# Variants of a minibinder against an HTH hxlR-type domain-containing protein

The starting design is a 66-residue minibinder that lays two helices against an HTH hxlR-type domain-containing protein from Methanobacteriaceae.

Target sequence: MVEKFIIKQCPIELTMKLINKKWVIQLIRDMFFGASRFNEFKENKPNLSNKVLSNCLKEMEHNNLIKKIVDEEDSTNIEYKLTEKGLALNKILYELAMFSLNMDVDNEYYSKEDKIQIEKIFRNQLMK

Starting binder: SRKVKNGSLNQIAKQIAVDFMRSEDFAGMTDKQKEKQVFKILIAAFGFEQDLAEAVAREGMKEVHQ

Co-folded model of the target and the binder:
């Protein structure tokens, strides 16, 4: 009698299946910063088409990262919000930002003082 | 701090900009210095292109003075 492995992939690879897709991390970032509506997600992404955004949101909902909330009294009042699973990505987003911010000491775009202020924004929105 | 219920991303970014411009972190800065710092922050945190970040920073400074 032989039992197969019940764990099929590395947990990091399982996470990458959820987030290593175009726009997913950027949309989650925007939701942590308070965006919740379809048009809001497009404002800072000029190359994001309506069809691509719609498909991305549907996939994120399928993966239980976000939930579509439709107002019972107004079916045009639609919001997309992070689920408990989506909210748990907060530390991953923070560490992604801190890696680039802290390990790129030769980054000509950001002074040491800039990095302190930028870290504070990410901490306030993602951490305590 | 409460997220805007029906705000655009630009409005959310402007409110964060205003909050920074009024904070002790920016005490002693001139208006130009505050706009320059907020410009950098908006690019880093929101991924704004340059002209959008400039516009939002300028709108934030106008609100600070109202």
């Amino acid at each position: 009698m032989v039992e197969k492995f019940i764990i099929k992939q590395c947990p990091i690879e399982l996470t990458m299946k959820l987030i290593n897709k175009k726009w997913v991390i950027q949309l989650i970032r925007d939701m942590f910063f308070g965006a919740s509506r379809f048009n809001e997600f497009k404002e800072n992404k000029p190359n994001l088409s309506n069809k691509v955004l719609s498909n991305c949101l549907k996939e994120m909902e399928h993966n239980n990262l976000i939930k579509k909330i439709v107002d019972e009294e107004d079916s045009t009042n639609i919001e997309y919000k992070l689920t408990e699973k989506g909210l748990a990505l907060n530390k991953i987003l923070y560490e992604l930002a801190m890696f680039s911010l802290n390990m790129d000491v030769d980054n000509e775009y950001y002074s040491k003082e800039d990095k302190i202020q930028i870290e504070k924004i990410f901490r306030n929105q993602l951490m305590k | 701090s409460r997220k805007v219920k029906n705000g655009s991303l630009n409005q959310i970014a402007k409110q964060i900009a205003v909050d920074f411009m009024r904070s002790e972190d920016f005490a002693g800065m001139t208006d130009k210095q505050k706009e320059k710092q907020v410009f950098k922050i908006l690019i880093a945190a929101f991924g704004f292109e340059q002209d959008l970040a400039e516009a939002v920073a300028r709108e934030g400074m106008k609100e600070v003075h109202q």

On the binder's first helix, Leu9 and Ile12 sit by target Glu43, Asn44 and Gly34, while Phe20 reaches target Ile121. The second helix runs from polar contacts with target Asp114 and Gln117, past target Tyr110 and Ile118, to target Phe33. The structures and outcomes described here are all model predictions, with no experiment behind them. Each design changes the binder of the parent, meaning the best design so far, and is compared with it.

1. Ala45→Tyr puts a large ring on the second helix, where the alanine rests against target Phe33. The design ranks lower than the parent and is set aside. It has no reliable docked position, so its contacts cannot be read, but the site may lack room for a tyrosine.

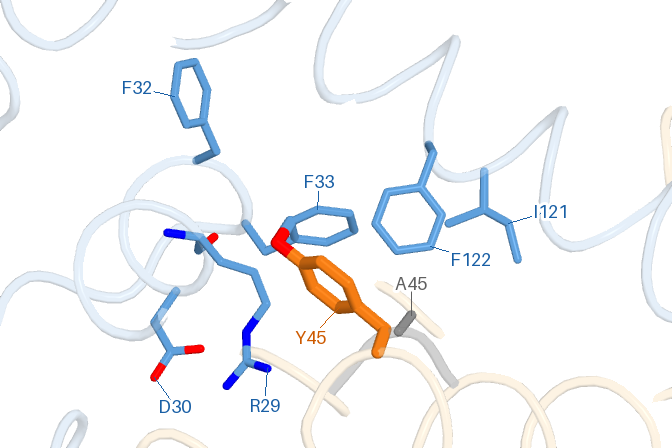
Ala45→Tyr, with the old side chain in gray, the new one in orange, and target residues including Phe33, Ile121 and Phe122 in blue. Each close-up shows one of several predicted models, with close polar atoms joined by dashes; the text counts only contacts that most of the models share.

2. Lys3→Tyr alters a loop residue that makes no lasting contact with the target. Predicted binding is about the same, and the parent stays. The variant cannot be placed on the target with confidence, which leaves the tyrosine's role open.

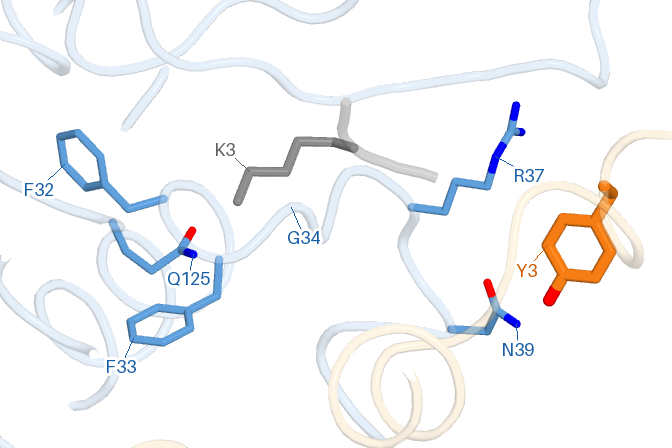
Lys3→Tyr, with the variant laid onto the parent's pose near target Phe33, Arg37 and Asn39.

3. Lys5→Leu and Phe20→Tyr come together. The loop lysine only grazes target Arg37, while the phenylalanine lies against target Ile121. The pair ranks level with the parent and is not kept. Leu5 finds no steady partner and Tyr20 preserves the ring's contact, so the interface appears little altered.

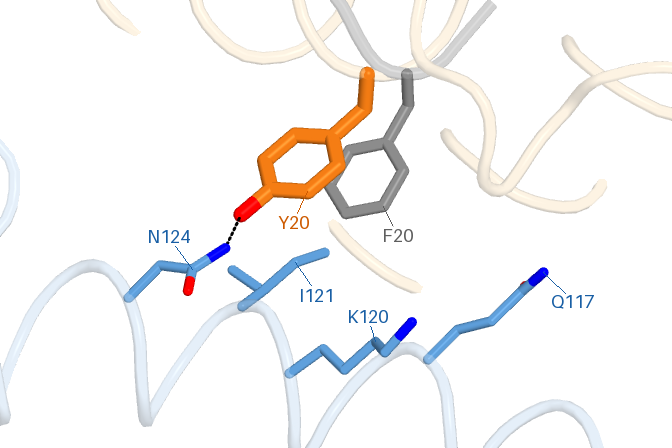
Phe20→Tyr beside target Gln117, Lys120, Ile121 and Asn124.

4. Phe46→Met replaces a second-helix ring that leans on target Phe33, at a position whose backbone hydrogen-bonds to target Asn44. The result is a large predicted gain, and this design becomes the parent. Met46 keeps both interactions, while binder Leu9 now reaches target Asp30 and Ala35, and binder Ala45 meets target Phe122. A slimmer, flexible side chain probably lets both helices settle more snugly.

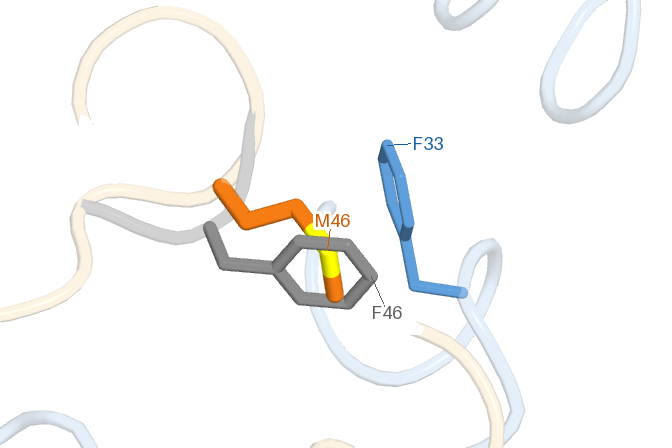
Phe46→Met against target Phe33.

5. Phe48→Tyr adds a hydroxyl to a loop ring that rests on target Asn44. The change is expected to reduce affinity, so Phe48 stays. The tyrosine still touches Asn44 and the first helix picks up contacts, but binder Ile41 parts from target Ile118. The hydroxyl may nudge the binder into a less favorable seating.

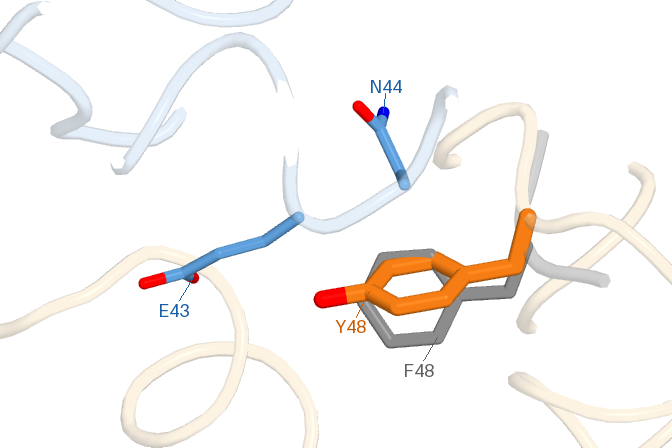
Phe48→Tyr next to target Glu43 and Asn44.

6. Ser8→Lys is paired with Asp25→Gln. The first-helix serine brushes target Glu40 and Glu43, and the loop aspartate lightly touches target Gln117 and Lys120. This design is predicted to bind worse and is dropped. Lys8 lies along target Gly34 and Glu40, with a backbone hydrogen bond to Glu43; Gln25 skims target Glu113 and Gln117; and binder Ile41 loses target Ile118. Removing a negative charge near Lys120 could be the cost, but the two changes cannot be separated.

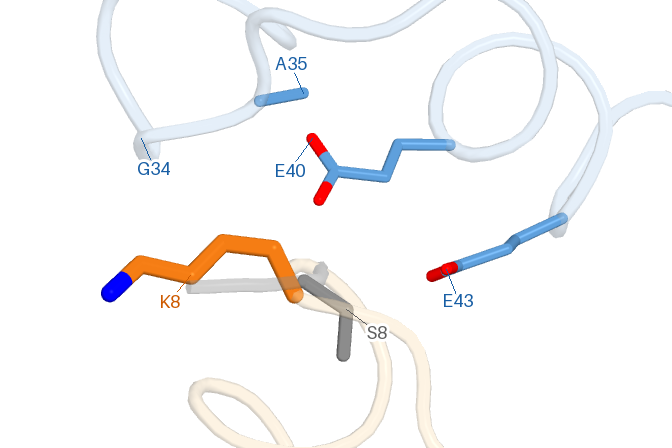
Ser8→Lys among target Gly34, Ala35, Glu40 and Glu43.

7. Phe20→Pro exchanges the first-helix ring that covers target Gln117 and Ile121. A large predicted loss follows, and the parent stands. Pro20 makes no stable contact and the binder shifts. Although its Ala45 gains target Phe33, its Leu9 leaves target Asp30 and Ala35, and its Ile16 leaves target Ile121. Proline likely distorts the helix as well as removing the ring's packing.

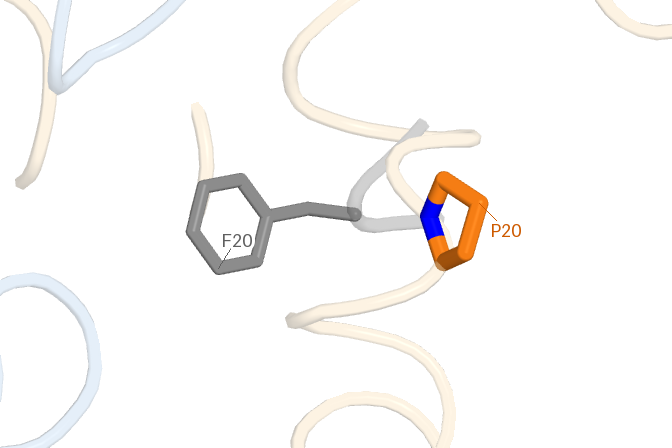
Phe20→Pro, with the old binder laid onto the new pose and no target residue near enough to draw.

8. Ser8→Arg lengthens the residue at the fringe of target Glu40 and Glu43. The design ranks higher, and Arg8 is carried forward. It packs against target Gly34 and makes a backbone hydrogen bond to Glu40, while binder Ile12 gains target Phe33. These contacts apparently outweigh the nearby like charge of target Lys81. Lysine also reached Gly34 in design 6, but the second change there prevents a direct comparison.

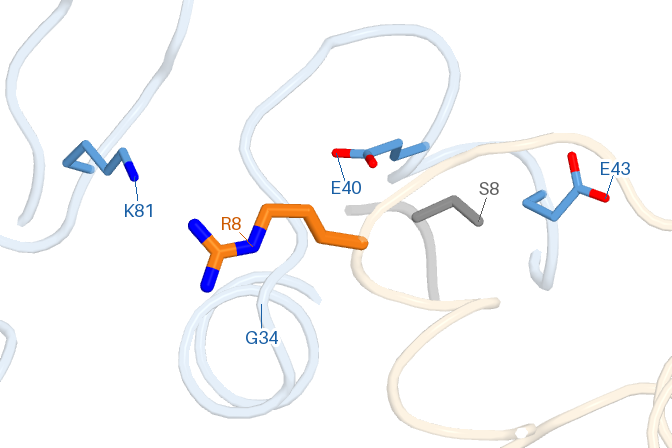
Ser8→Arg with target Gly34, Glu40, Glu43 and Lys81.

9. Ile41→Leu moves the branch point of a second-helix side chain that contacts target Gln117, Ile118 and Ile121. This is expected to enhance affinity and joins the parent. Leu41 retains Gln117 and Ile121 but not Ile118, and binder Phe26 comes away from Gln117. The contacts do not explain the gain; leucine's greater preference for helices may contribute.

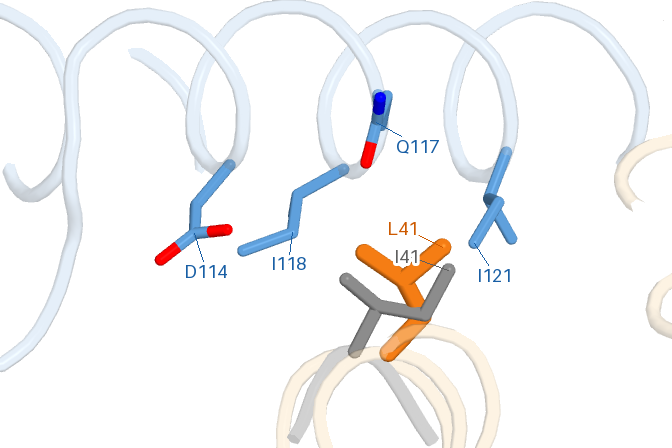
Ile41→Leu facing target Asp114, Gln117, Ile118 and Ile121.

10. Lys5→Ser shortens a loop residue that now just reaches target Glu43. The ranking is essentially unchanged, so Lys5 remains. The serine hydrogen-bonds to Glu43, but such a bond may do little more than replace one to water.

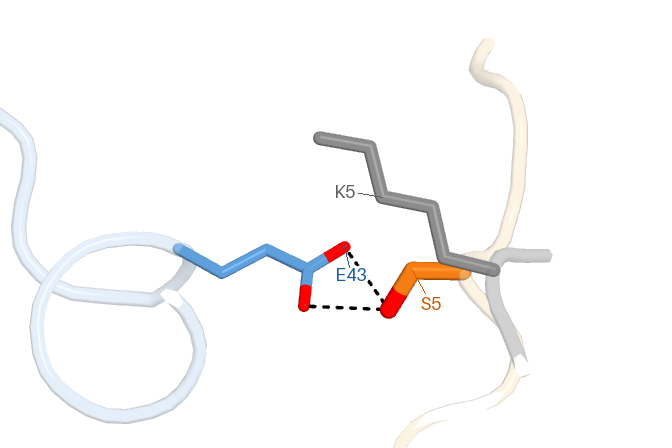
Lys5→Ser near target Glu43.

11. Ile12→Thr introduces a hydroxyl where the first helix presses on target Phe33. The variant is expected to be a much weaker binder and is not adopted. Thr12 still touches Phe33 and hydrogen-bonds to its backbone, but binder Leu9 loses target Ala35. In this parent, the new bond seems not to repay the lost nonpolar packing.

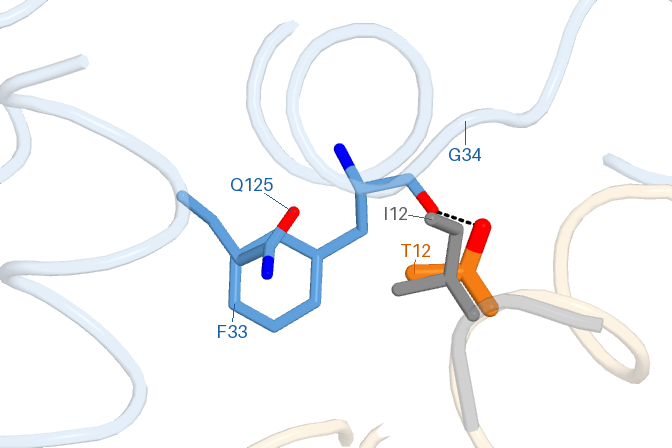
Ile12→Thr beside target Phe33, Gly34 and Gln125.

12. Met46→Pro replaces the residue that lies on target Phe33 and makes backbone hydrogen bonds to target Arg29 and Asn44. It ranks far lower, and Met46 is retained. No dependable pose emerges. Proline lacks an amide hydrogen and restricts the backbone, so it plausibly disrupts this end of the second helix.

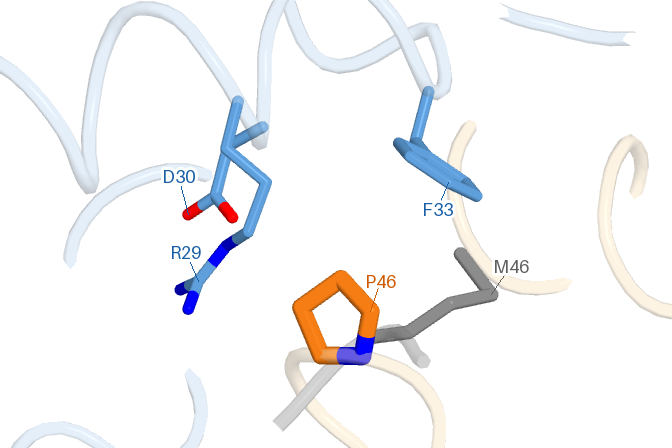
Met46→Pro with target Arg29, Asp30 and Phe33.

13. Leu9→Val trims a first-helix residue that contacts target Phe33 and Ala35 and bonds through its backbone to target Glu40. The outcome is a predicted loss, leaving Leu9 in place. Valine touches Ala35 and Glu40 but gives up both Phe33 and the hydrogen bond, probably because it is too short to span the site.

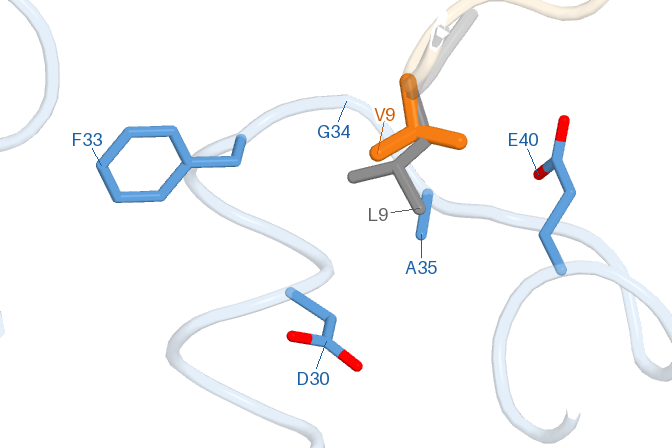
Leu9→Val among target Asp30, Phe33, Ala35 and Glu40.

14. Ile12→Thr is combined with Phe39→Ala. The isoleucine sits against target Phe33, while the second-helix phenylalanine has no persistent target contact. The design is predicted to bind better, and both changes enter the parent. Thr12 again packs against Phe33 and bonds to its backbone. Ala39 stays off the interface, but neighboring binder Lys40 now hydrogen-bonds to the backbone of target Tyr109 and packs against target Asp114. Only Ala39 distinguishes this from design 11, so it makes the difference when Thr12 is present, perhaps by letting the binder's helices repack. Its effect alone is unknown.

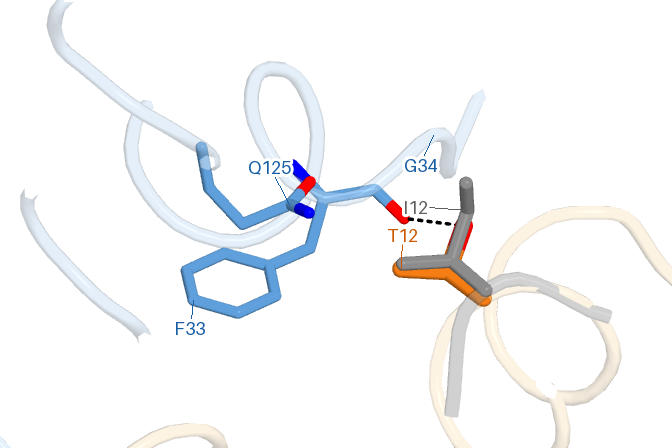
Ile12→Thr with target Phe33, Gly34 and Gln125.

15. Leu41→Asn places an amide where leucine meets target Gln117 and Ile121. The expected result is a weaker binder, so Leu41 stays. Asn41 hydrogen-bonds to Gln117 and still touches Ile121, and binder Asp25 gains a salt bridge to target Lys120. However, binder Lys40 lets go of target Tyr109 and Tyr110, and binder Leu9 loses its bond to target Glu40. This largely nonpolar site probably suits an amide poorly.

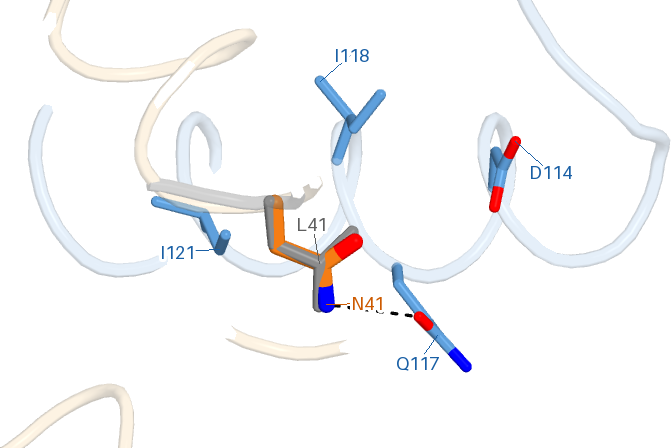
Leu41→Asn facing target Asp114, Gln117, Ile118 and Ile121.

16. Ala44→Phe enlarges a second-helix residue tucked against target Tyr110 and Ile118. Predicted affinity falls sharply, and the change is discarded. The ring touches the same partners, but binder Arg8 leaves target Gly34, and binder Leu9 and Lys40 lose their hydrogen bonds to target Glu40 and Tyr109. Losses on both helices suggest that the rigid ring acts as a wedge.

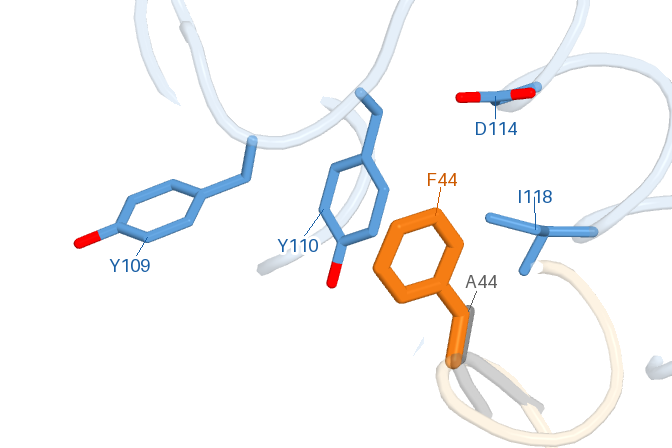
Ala44→Phe among target Tyr109, Tyr110, Asp114 and Ile118.

17. Thr12→Asn swaps the residue that both touches target Phe33 and bonds to its backbone. There is no clear predicted gain or loss, and Thr12 remains. Asparagine keeps the bond and trades the packing for a hydrogen bond to target Gln125, apparently an even exchange.

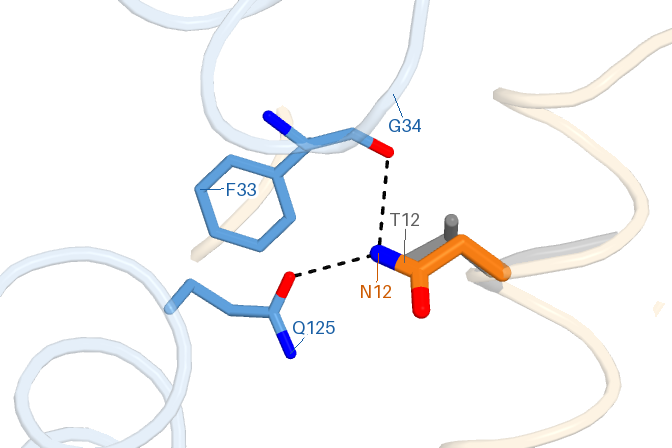
Thr12→Asn near target Phe33, Gly34 and Gln125.

18. Phe20→Tyr and Phe48→Ile alter two rings, the first lying on target Gln117 and Ile121 and the second on target Asn44. Together they rank lower, and neither is kept. Tyr20 holds its packing and adds a hydrogen bond to the Gln117 backbone. Ile48 still touches Asn44, but binder Met46 loses its backbone bond to that residue. Since Tyr20 was tolerated in design 3, Ile48 is the likelier cause, though neither change is tested alone.

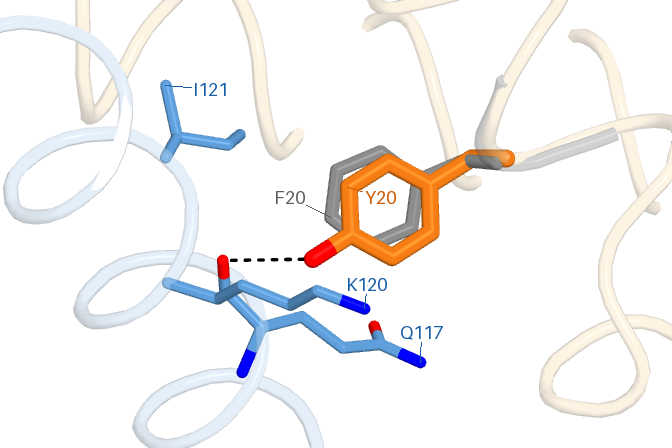
Phe20→Tyr alongside target Gln117, Lys120 and Ile121.

19. Ala44→Leu sets a larger aliphatic side chain where alanine contacts target Tyr110 and Ile118. It is predicted to bind about as well as the parent, which is retained. Leu44 keeps both partners; binder Asp25 gains a salt bridge to target Lys120, while binder Lys40 slips off Tyr110. Leucine presumably adapts to a space that the larger, stiffer phenylalanine cannot.

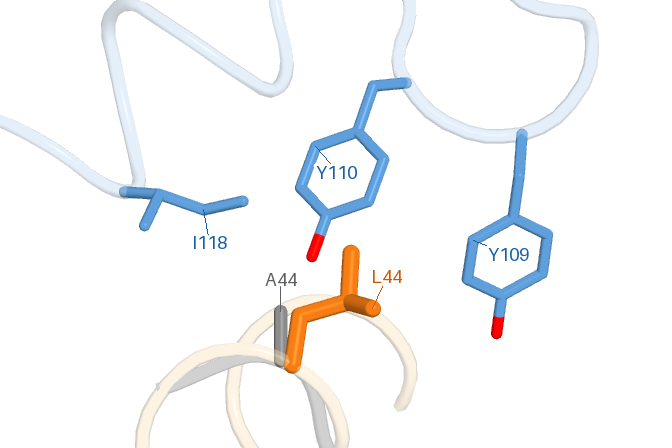
Ala44→Leu beside target Tyr109, Tyr110 and Ile118.

The best overall is design 14, which carries Ser8→Arg, Ile12→Thr, Phe39→Ala, Ile41→Leu and Phe46→Met. It is predicted to bind far better than the start, and its interface is modelled with confidence.

Final binder: SRKVKNGRLNQTAKQIAVDFMRSEDFAGMTDKQKEKQVAKLLIAAMGFEQDLAEAVAREGMKEVHQ

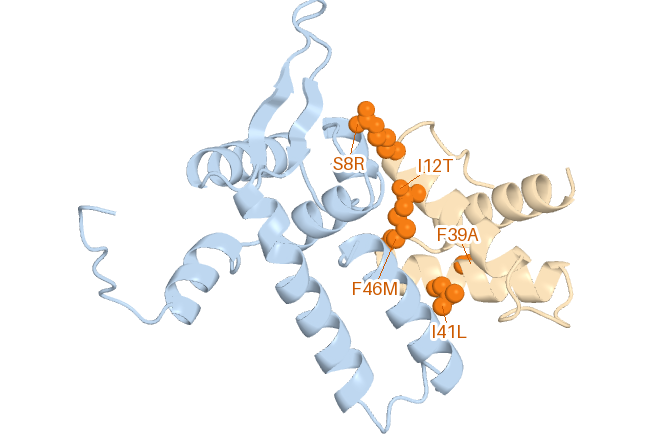
The whole final complex, with the target in pale blue, the binder in pale orange, and side chains that differ from the start as orange spheres.

The predictions favor a binder that covers target Phe33 and the surface formed by target Tyr110, Ile118, Ile121 and Phe122 with closely fitted nonpolar side chains. On the binder's first helix, that means leucine at 9 for its reach, Ile16 in the middle of the patch, and an aromatic ring at 20. On the second, it means leucine at 41, alanine or leucine at 44, alanine at 45 and flexible methionine at 46, followed by Phe48 against target Asn44.

Polar contacts line the edges. In the final model, binder Arg8 hydrogen-bonds to target Ser36 and forms a salt bridge with target Glu79, while binder Gln37 and Lys40 engage target Asp114. Threonine or asparagine at binder position 12 can bond to the backbone of target Phe33, but threonine is favored only alongside Ala39, and asparagine is tried only in that setting.

The predictions argue against proline at binder positions 20 and 46, aromatic bulk at 44 and 45, a shorter side chain at 9, an amide at 41 and tyrosine at 48. The changes tried at loop positions 3 and 5 make little difference, and an added hydrogen bond is not by itself a sign of better predicted binding.